Designing a minibinder against a Bacteroidota thioesterase domain-containing protein

The target is a thioesterase domain-containing protein from Bacteroidota.

Target sequence: MLADESFYRNIIDNMIPMHKLLGIRLVTIQYGYVKLHVPFKPELVGDPRRQVLHGGVISTAMDSAGGAVGMTTLVSGEDKIQTIDIRVDYMQPAKSNDLIVEGNMARSGNRILVTSMVAYDKDGESRIAEGKGVYNVKRKQEG

Starting binder sequence: GEVKMTKKEANELLRRIHERAKRKGLEPPKIRPLDDEGKKLRVTLKEDGETKVFDFKFEDEDVYISPESYRDIINN

In silico complex, binder last:
Amino acid sequence: MLADESFYRNIIDNMIPMHKLLGIRLVTIQYGYVKLHVPFKPELVGDPRRQVLHGGVISTAMDSAGGAVGMTTLVSGEDKIQTIDIRVDYMQPAKSNDLIVEGNMARSGNRILVTSMVAYDKDGESRIAEGKGVYNVKRKQEG
Amino acid sequence: GEVKMTKKEANELLRRIHERAKRKGLEPPKIRPLDDEGKKLRVTLKEDGETKVFDFKFEDEDVYISPESYRDIINN
């Protein structure tokens, strides 16, 4: 890891405009693991008649968790990570409640990182969604 | 007693567990919180027909693990 949790917390909570828009916040980050929290707000609703979260909120938060897991493996401030693919299996509706997302490392290579992610509501134990992320890691080396 | 370390040292141990799994062709370790704040993390590694568990406790700037876990990670 390049830095301690406070460095990553500042990026995740304060510097990414999409995270500010959706309210995505860091709970904890360690090498190969991330937990994120998305506090509920009405703007996140996808179907106002059913009062369920938009699927795009869930997939964005899962991509954020996978990308953050990737950030824990970087060794230079000039290393870059980009989403190549994300697969989300939506298992049940996300009721109007806070969303929790966790990411774990699934495979680590020089240029390709695979992560696994799960999403659930703050009060429930049932999985709302699960998935995989594939990320390109561009490593900048001096010399 | 428990082994006390810094957060940086704990994250190096986490990296070592991941590299061990990669080196041996194992499934990657699974990390999950044991508490809501993510201050207690359980790392599970399926290795040689067994499930090995490494519990990390984060308290402010300090991290604690069992001596058995520390030795297992360092020696493998």
């Amino acid at each position: 890891m390049l830095a301690d949790e406070s460095f990553y917390r500042n990026i995740i909570d304060n510097m990414i405009p999409m995270h500010k828009l959706l309210g995505i916040r860091l709970v904890t980050i360690q090498y190969g693991y991330v937990k994120l929290h998305v506090p509920f707000k009405p703007e996140l609703v996808g179907d106002p008649r059913r009062q369920v979260l938009h699927g795009g909120v869930i997939s964005t938060a899962m991509d954020s968790a996978g990308g953050a897991v990737g950030m824990t493996t970087l060794v230079s401030g000039e290393d870059k990570i980009q989403t190549i693919d994300i697969r989300v299996d939506y298992m049940q509706p996300a009721k109007s409640n806070d969303l929790i997302v966790e990411g774990n490392m699934a495979r680590s290579g020089n240029r390709i990182l695979v992560t696994s992610m799960v999403a659930y509501d703050k009060d429930g134990e049932s999985r709302i969604a699960e998935g995989k992320g594939v990320y390109n890691v561009k490593r900048k080396q001096e010399g | 007693g428990e082994v006390k370390m810094t957060k940086k040292e704990a994250n190096e141990l986490l990296r070592r567990i991941h590299e061990r799994a990669k080196r041996k062709g194992l499934e990657p370790p699974k990390i999950r919180p044991l508490d809501d704040e993510g201050k207690k993390l359980r790392v599970t590694l399926k290795e040689d027909g067994e499930t090995k568990v490494f519990d990390f406790k984060f308290e402010d700037e300090d991290v604690y693990i069992s001596p058995e876990s520390y030795r297992d990670i360092i020696n493998n």

All structures here are modeled, so every effect on binding is a prediction rather than a measurement.

Trial 1 makes the replacements L14->G and D35->E in the starting binder, our first reference, and comes out far behind in the prediction. Binder L14, in the first helix, rests against target Q30 and Y31, while loop residue D35 only grazes target K35. The variant cannot be placed reliably on the target. Glycine removes the packing side chain and tends to loosen helices, making it the likelier culprit.

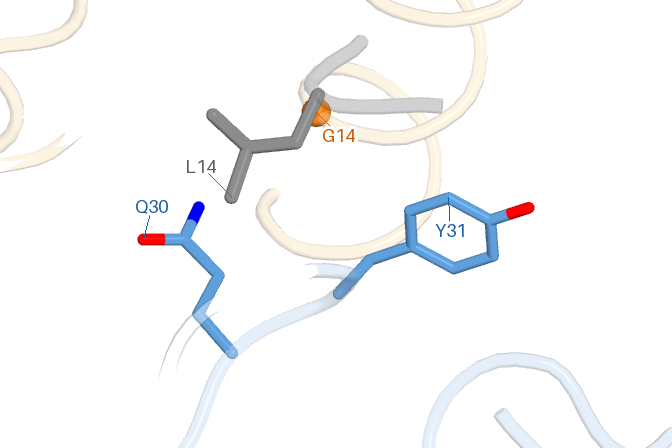
L14->G beside target Q30 and Y31, with the old side chain gray, the new residue orange and the target's residues blue. Here and below, any dashes link polar atoms that lie close in one sampled model; some don't hold up in repeat predictions, and the text doesn't count them.

Trial 2 combines L14->Y with E37->H, and the predicted effect is strongly negative. No dependable binding position emerges. Tyrosine may fit poorly in leucine's space beside target Q30 and Y31, though changing binder E37, which brushes target V27 and T28 from a loop, could also matter.

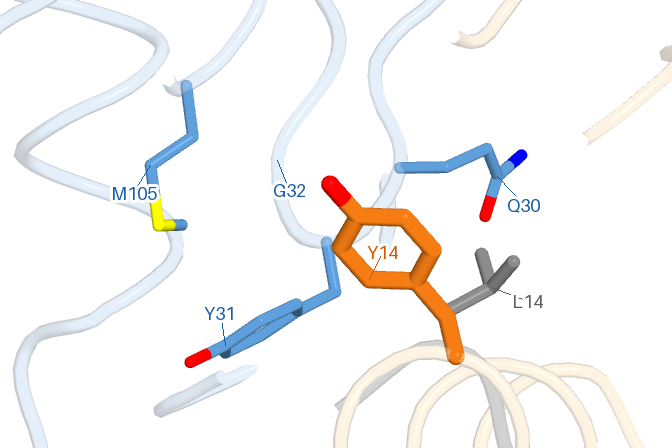
L14->Y overlaid on the reference pose, with target Q30, Y31, G32 and M105.

In trial 3, I31->A and L41->A are predicted to impair binding greatly. Both binder strand residues lie against target Y33; L41 also meets target Q30, and the I31 backbone hydrogen-bonds to target N104. The variant's placement is uncertain, plausibly because two alanines leave too little nonpolar surface against the tyrosine ring.

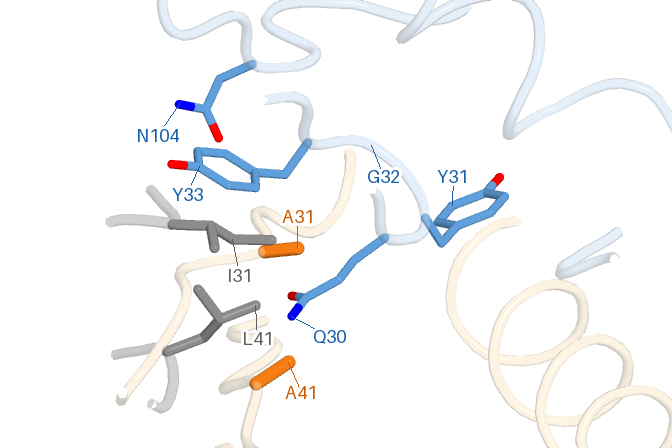
I31->A and L41->A with target Q30, Y31, G32, Y33 and N104.

Trial 4 introduces D36->E and K40->H and comes out ahead in the prediction. Binder D36 makes a backbone hydrogen bond to target K35, whereas E36 only skims target V27 and K35. Nearby, the binder's G38 backbone gains a hydrogen bond to target T28. Position 40, in the third strand, has no steady target contact either way. The loop may settle better, but neither replacement is isolated. Both enter the reference.

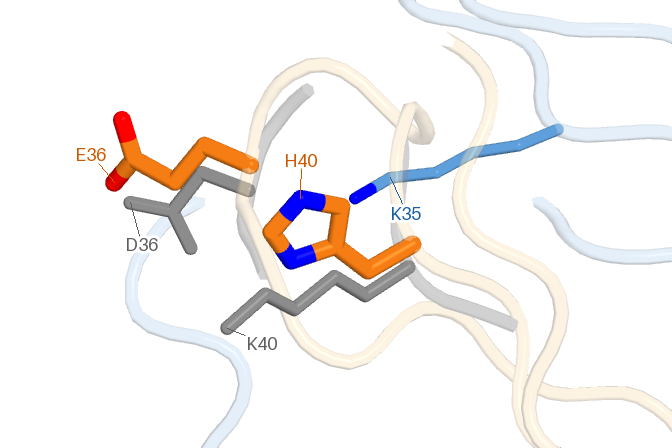
D36->E and K40->H with target K35.

Trial 5, L14->V with P33->W, falls far behind the new reference in the prediction. Valine scarcely reaches target Y31, which leucine meets firmly. Tryptophan, in the second strand, keeps proline's contact with target Y33 and adds target T28. Binder P28 also gains contacts, but binder N11 loses its packing against target Y31, and the hydrogen bonds to target S108 and T28 disappear. The added contacts apparently cannot repay these losses.

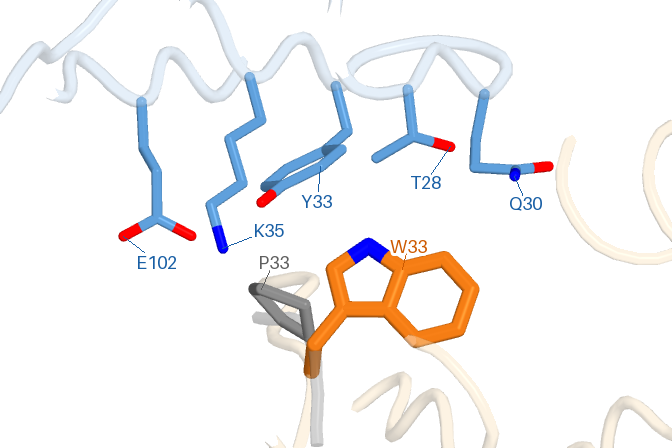
P33->W with target T28, Q30, Y33, K35 and E102.

For trial 6, L14->R and G38->M, the predicted effect is strongly negative. The model finds no convincing arrangement. Arginine brings charge where leucine meets target Y31, and methionine may restrict the loop shape that lets binder G38 bond to target T28.

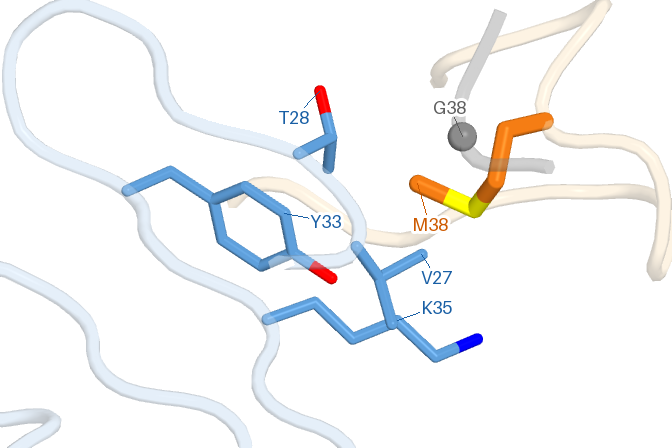
G38->M with target V27, T28, Y33 and K35.

Trial 7 pairs N11->R with P29->A and is predicted to impair binding severely. Binder N11, in the first helix, contacts target M1 and Y31 and hydrogen-bonds to target Q30 and the Y31 backbone. Binder loop residue P29 lightly touches target N104 and M105. The new contacts are unresolved, but a long arginine probably cannot reproduce the short amide's bonding geometry.

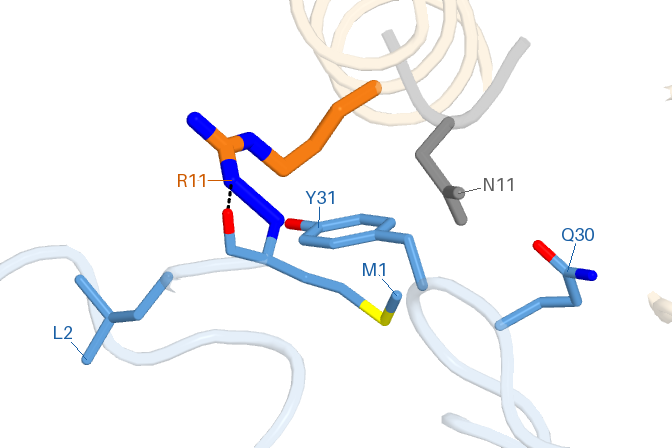
N11->R with target M1, L2, Q30 and Y31.

With P29->M and E37->R, trial 8 comes out far behind in the prediction. Both original loop residues touch the target only lightly, and the variant has no reliable placement, so contacts do not explain the loss. Proline's stiffness may help shape the binder.

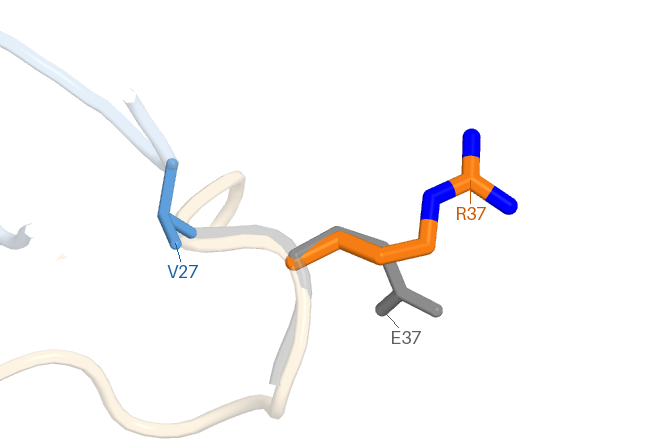
E37->R overlaid on the reference pose, with target V27.

Trial 9 makes I31->V and E36->D, with a large negative predicted effect. Valine retains the contact with target Y33 and the backbone bond to target N104, while aspartate grazes target K35 and no longer reaches V27. Elsewhere, binder P28 gains contact with target M105, but binder N11 loses packing against target Y31, and the bonds to target S108 and T28 vanish. Shortening these side chains may shift how the whole binder sits.

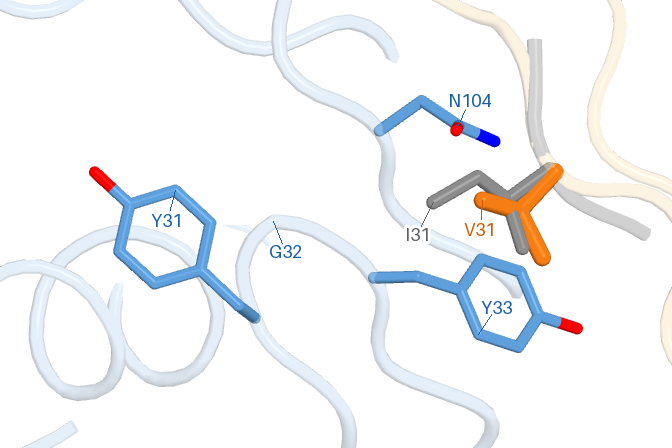
I31->V with target Y31, G32, Y33 and N104.

N11->M and I31->Y, in trial 10, are predicted to impair binding greatly. The resulting complex is uncertain. Methionine cannot supply asparagine's hydrogen bonds to target Q30 and Y31, and the new ring may crowd the space isoleucine fills beside target Y33.

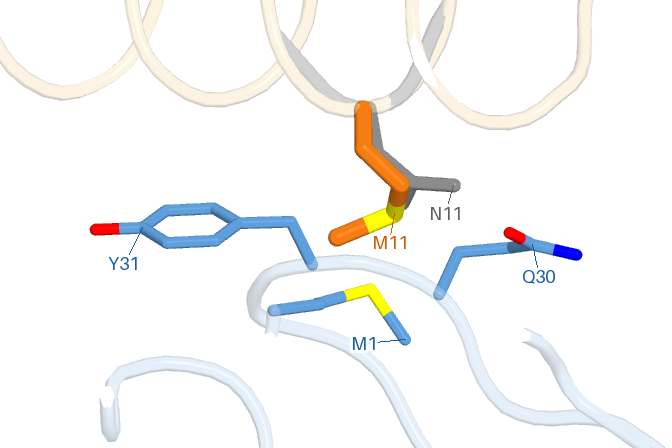
N11->M overlaid on the reference pose, with target M1, Q30 and Y31.

Trial 11 carries L14->P and E36->L and lands far behind in the prediction. Binder position 14 trades contact with target Y31 for Q30, while L36 skims target V27 and K35 as glutamate does. Binder H18 gains a bond to the target Y31 backbone, but binder N11 loses its hydrogen bonds and its contact with target M1. Proline probably distorts the helix that positions N11.

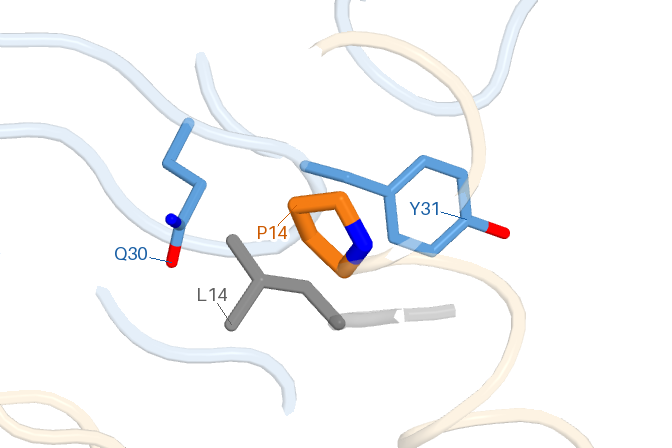
L14->P with target Q30 and Y31.

In trial 12, the predicted effect of G38->H and F58->L is strongly negative. In the reference, the binder's G38 backbone bonds to target T28, and F58, in its fourth strand, lies against target Q30. The variant cannot be positioned with confidence; lost loop flexibility, the missing aromatic face or both could be responsible.

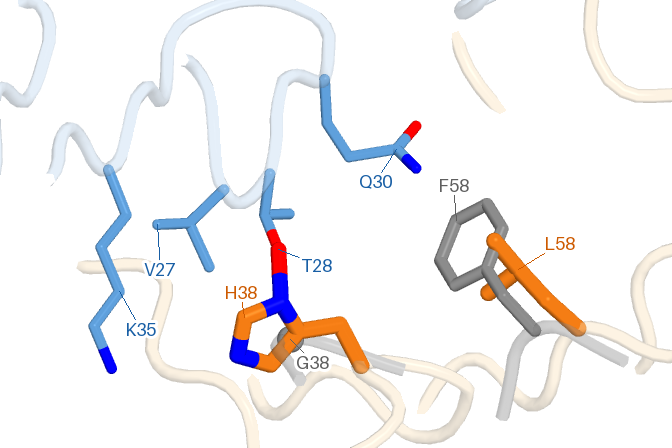
G38->H and F58->L with target V27, T28, Q30 and K35.

Trial 13 joins R15->E to I31->F and comes out far behind in the prediction. No trustworthy arrangement is found. Glutamate shortens the helix side chain that lies against target Y31 and reverses its charge, while phenylalanine may be too bulky for isoleucine's place beside target Y33.

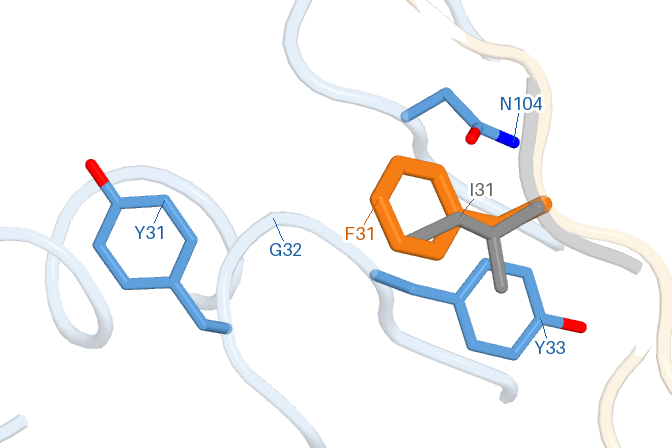
I31->F overlaid on the reference pose, with target Y31, G32, Y33 and N104.

Trial 14, R32->K with F58->L, is predicted to impair binding sharply. Placement is again unresolved. Binder R32, in the second strand, only brushes target Y33 and E102, and lysine preserves its charge. Suspicion therefore falls on losing the ring against target Q30, although F58->L is not tested alone.

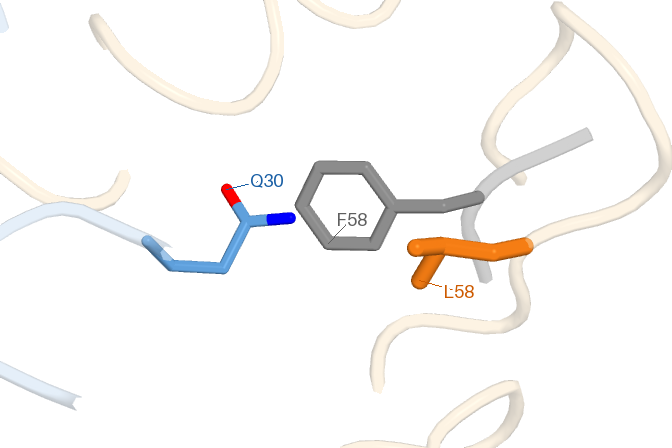
F58->L with target Q30.

Trial 15 makes I31->V and F58->I, and the predicted effect is strongly negative. Valine keeps the contacts with target Y33 and N104, but I58 loses target Q30 and finds no steady partner. Binder P28 gains contact with target M105, while the bond to target T28 disappears. This fits a need for phenylalanine's reach, though valine may share the blame.

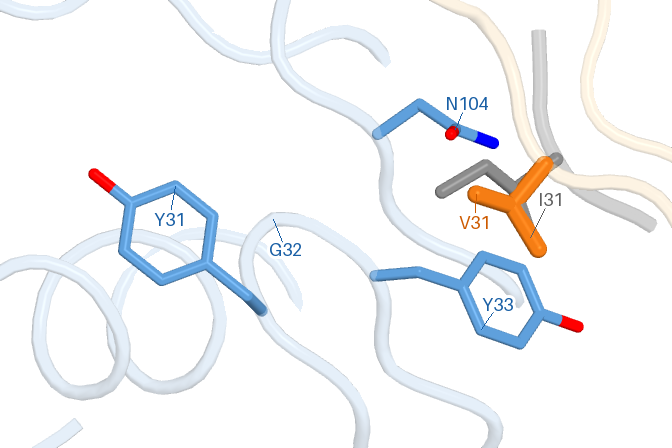
I31->V with target Y31, G32, Y33 and N104.

In trial 16, K30->I and I74->V are predicted to improve binding. Binder K30, in the second strand, holds a positive charge near target R127; isoleucine removes it and lightly touches target N104. Position 74, in the binder's second helix, has no steady target contact before or after. Relief of charge repulsion is the likeliest explanation, and both replacements pass into the reference.

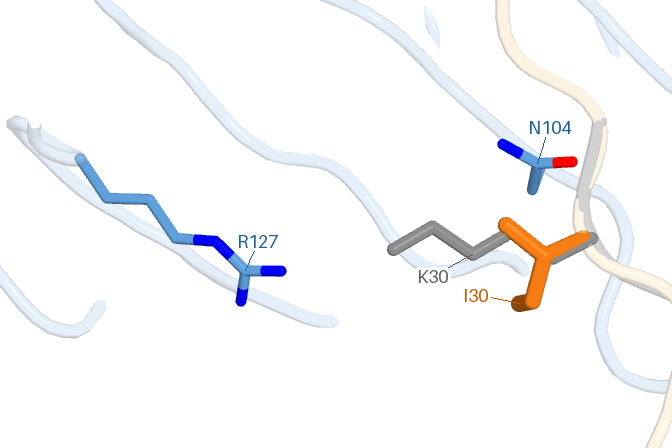
K30->I with target N104 and R127.

Trial 17 introduces P28->A and P33->A and comes out ahead in the prediction. Binder loop position 28 keeps its contact with target A106. At binder position 33, packing against target Y33 and E102 gives way to backbone hydrogen bonds with them, plausibly helped by the backbone NH that alanine has and proline lacks. The binder's D35 backbone gains a bond to target K35, while G38 loses its bond to target T28, which thus appears dispensable. This design becomes the reference.

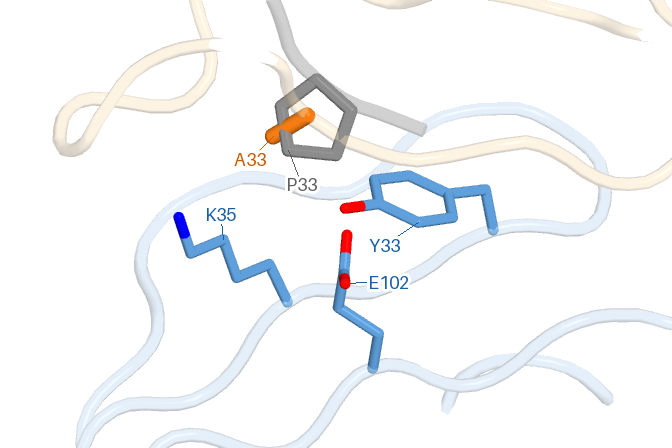
P33->A with target Y33, K35 and E102.

For trial 18, H18->Y with A33->Y, the predicted effect is strongly negative. Binder H18, in the first helix, nestles against target Y31 and M105, and binder A33 bonds to target Y33 and E102. The variant has no dependable placement, perhaps because larger side chains prevent these close approaches.

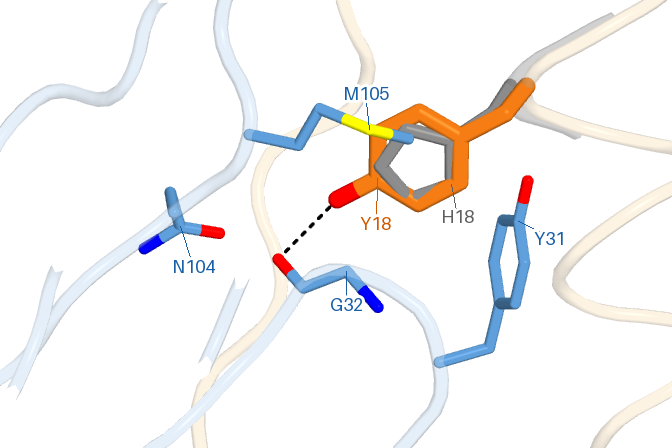
H18->Y with target Y31, G32, N104 and M105.

Trial 19 combines P29->K and E37->K and falls far behind in the prediction. The original contacts are light and the new ones unresolved, so they explain little. Added positive charge could be unwelcome near target R127, but trial 8 also loses with a neutral residue at binder position 29. Both trials remove that proline and reverse the charge at position 37.

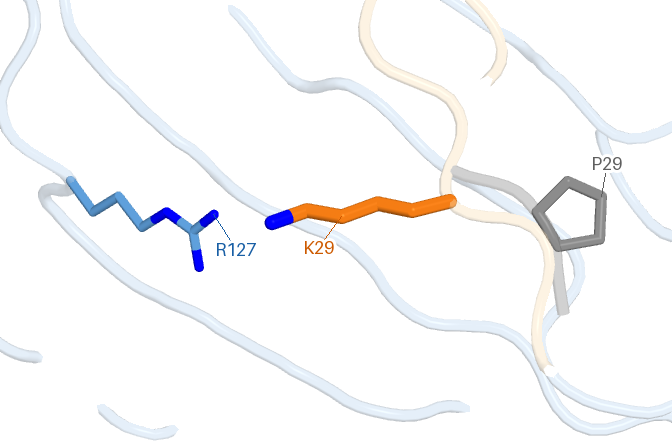
P29->K overlaid on the reference pose, with target R127.

The best design overall comes from trial 17 and is far ahead of the start in the prediction. It carries P28->A, K30->I, P33->A, D36->E, K40->H and I74->V.

Final binder sequence: GEVKMTKKEANELLRRIHERAKRKGLEAPIIRALDEEGKHLRVTLKEDGETKVFDFKFEDEDVYISPESYRDIVNN

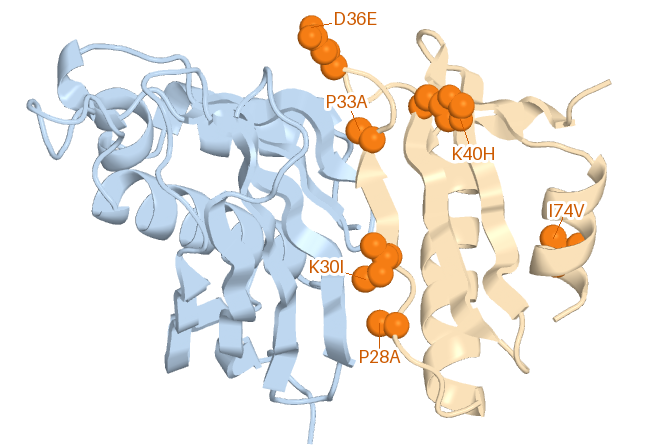
The final complex, with the target pale blue, the binder pale orange and side chains that differ from the start as orange spheres.

The predictions favor a binder that fits closely around target Q30, Y31 and Y33. On the binder's first helix, that means a short hydrogen-bonding amide at N11, leucine at 14, and R15 and H18 against target Y31, with K22 reaching the target S108 backbone. On its strands, they favor aliphatic I31 and L41 against target Y33 and aromatic F58 against target Q30. They also favor an uncharged residue at binder position 30, near target R127, and a small one at 33 whose backbone can bond to target Y33 and E102, followed by a loop whose backbone meets target K35.

The predictions disfavor designs that resize binder residues 11, 14 or 31, put large rings at 18 or 33, shrink F58, replace P29 or G38, or make position 37 positive. Because every trial changes two residues, each preference at a single position remains an inference.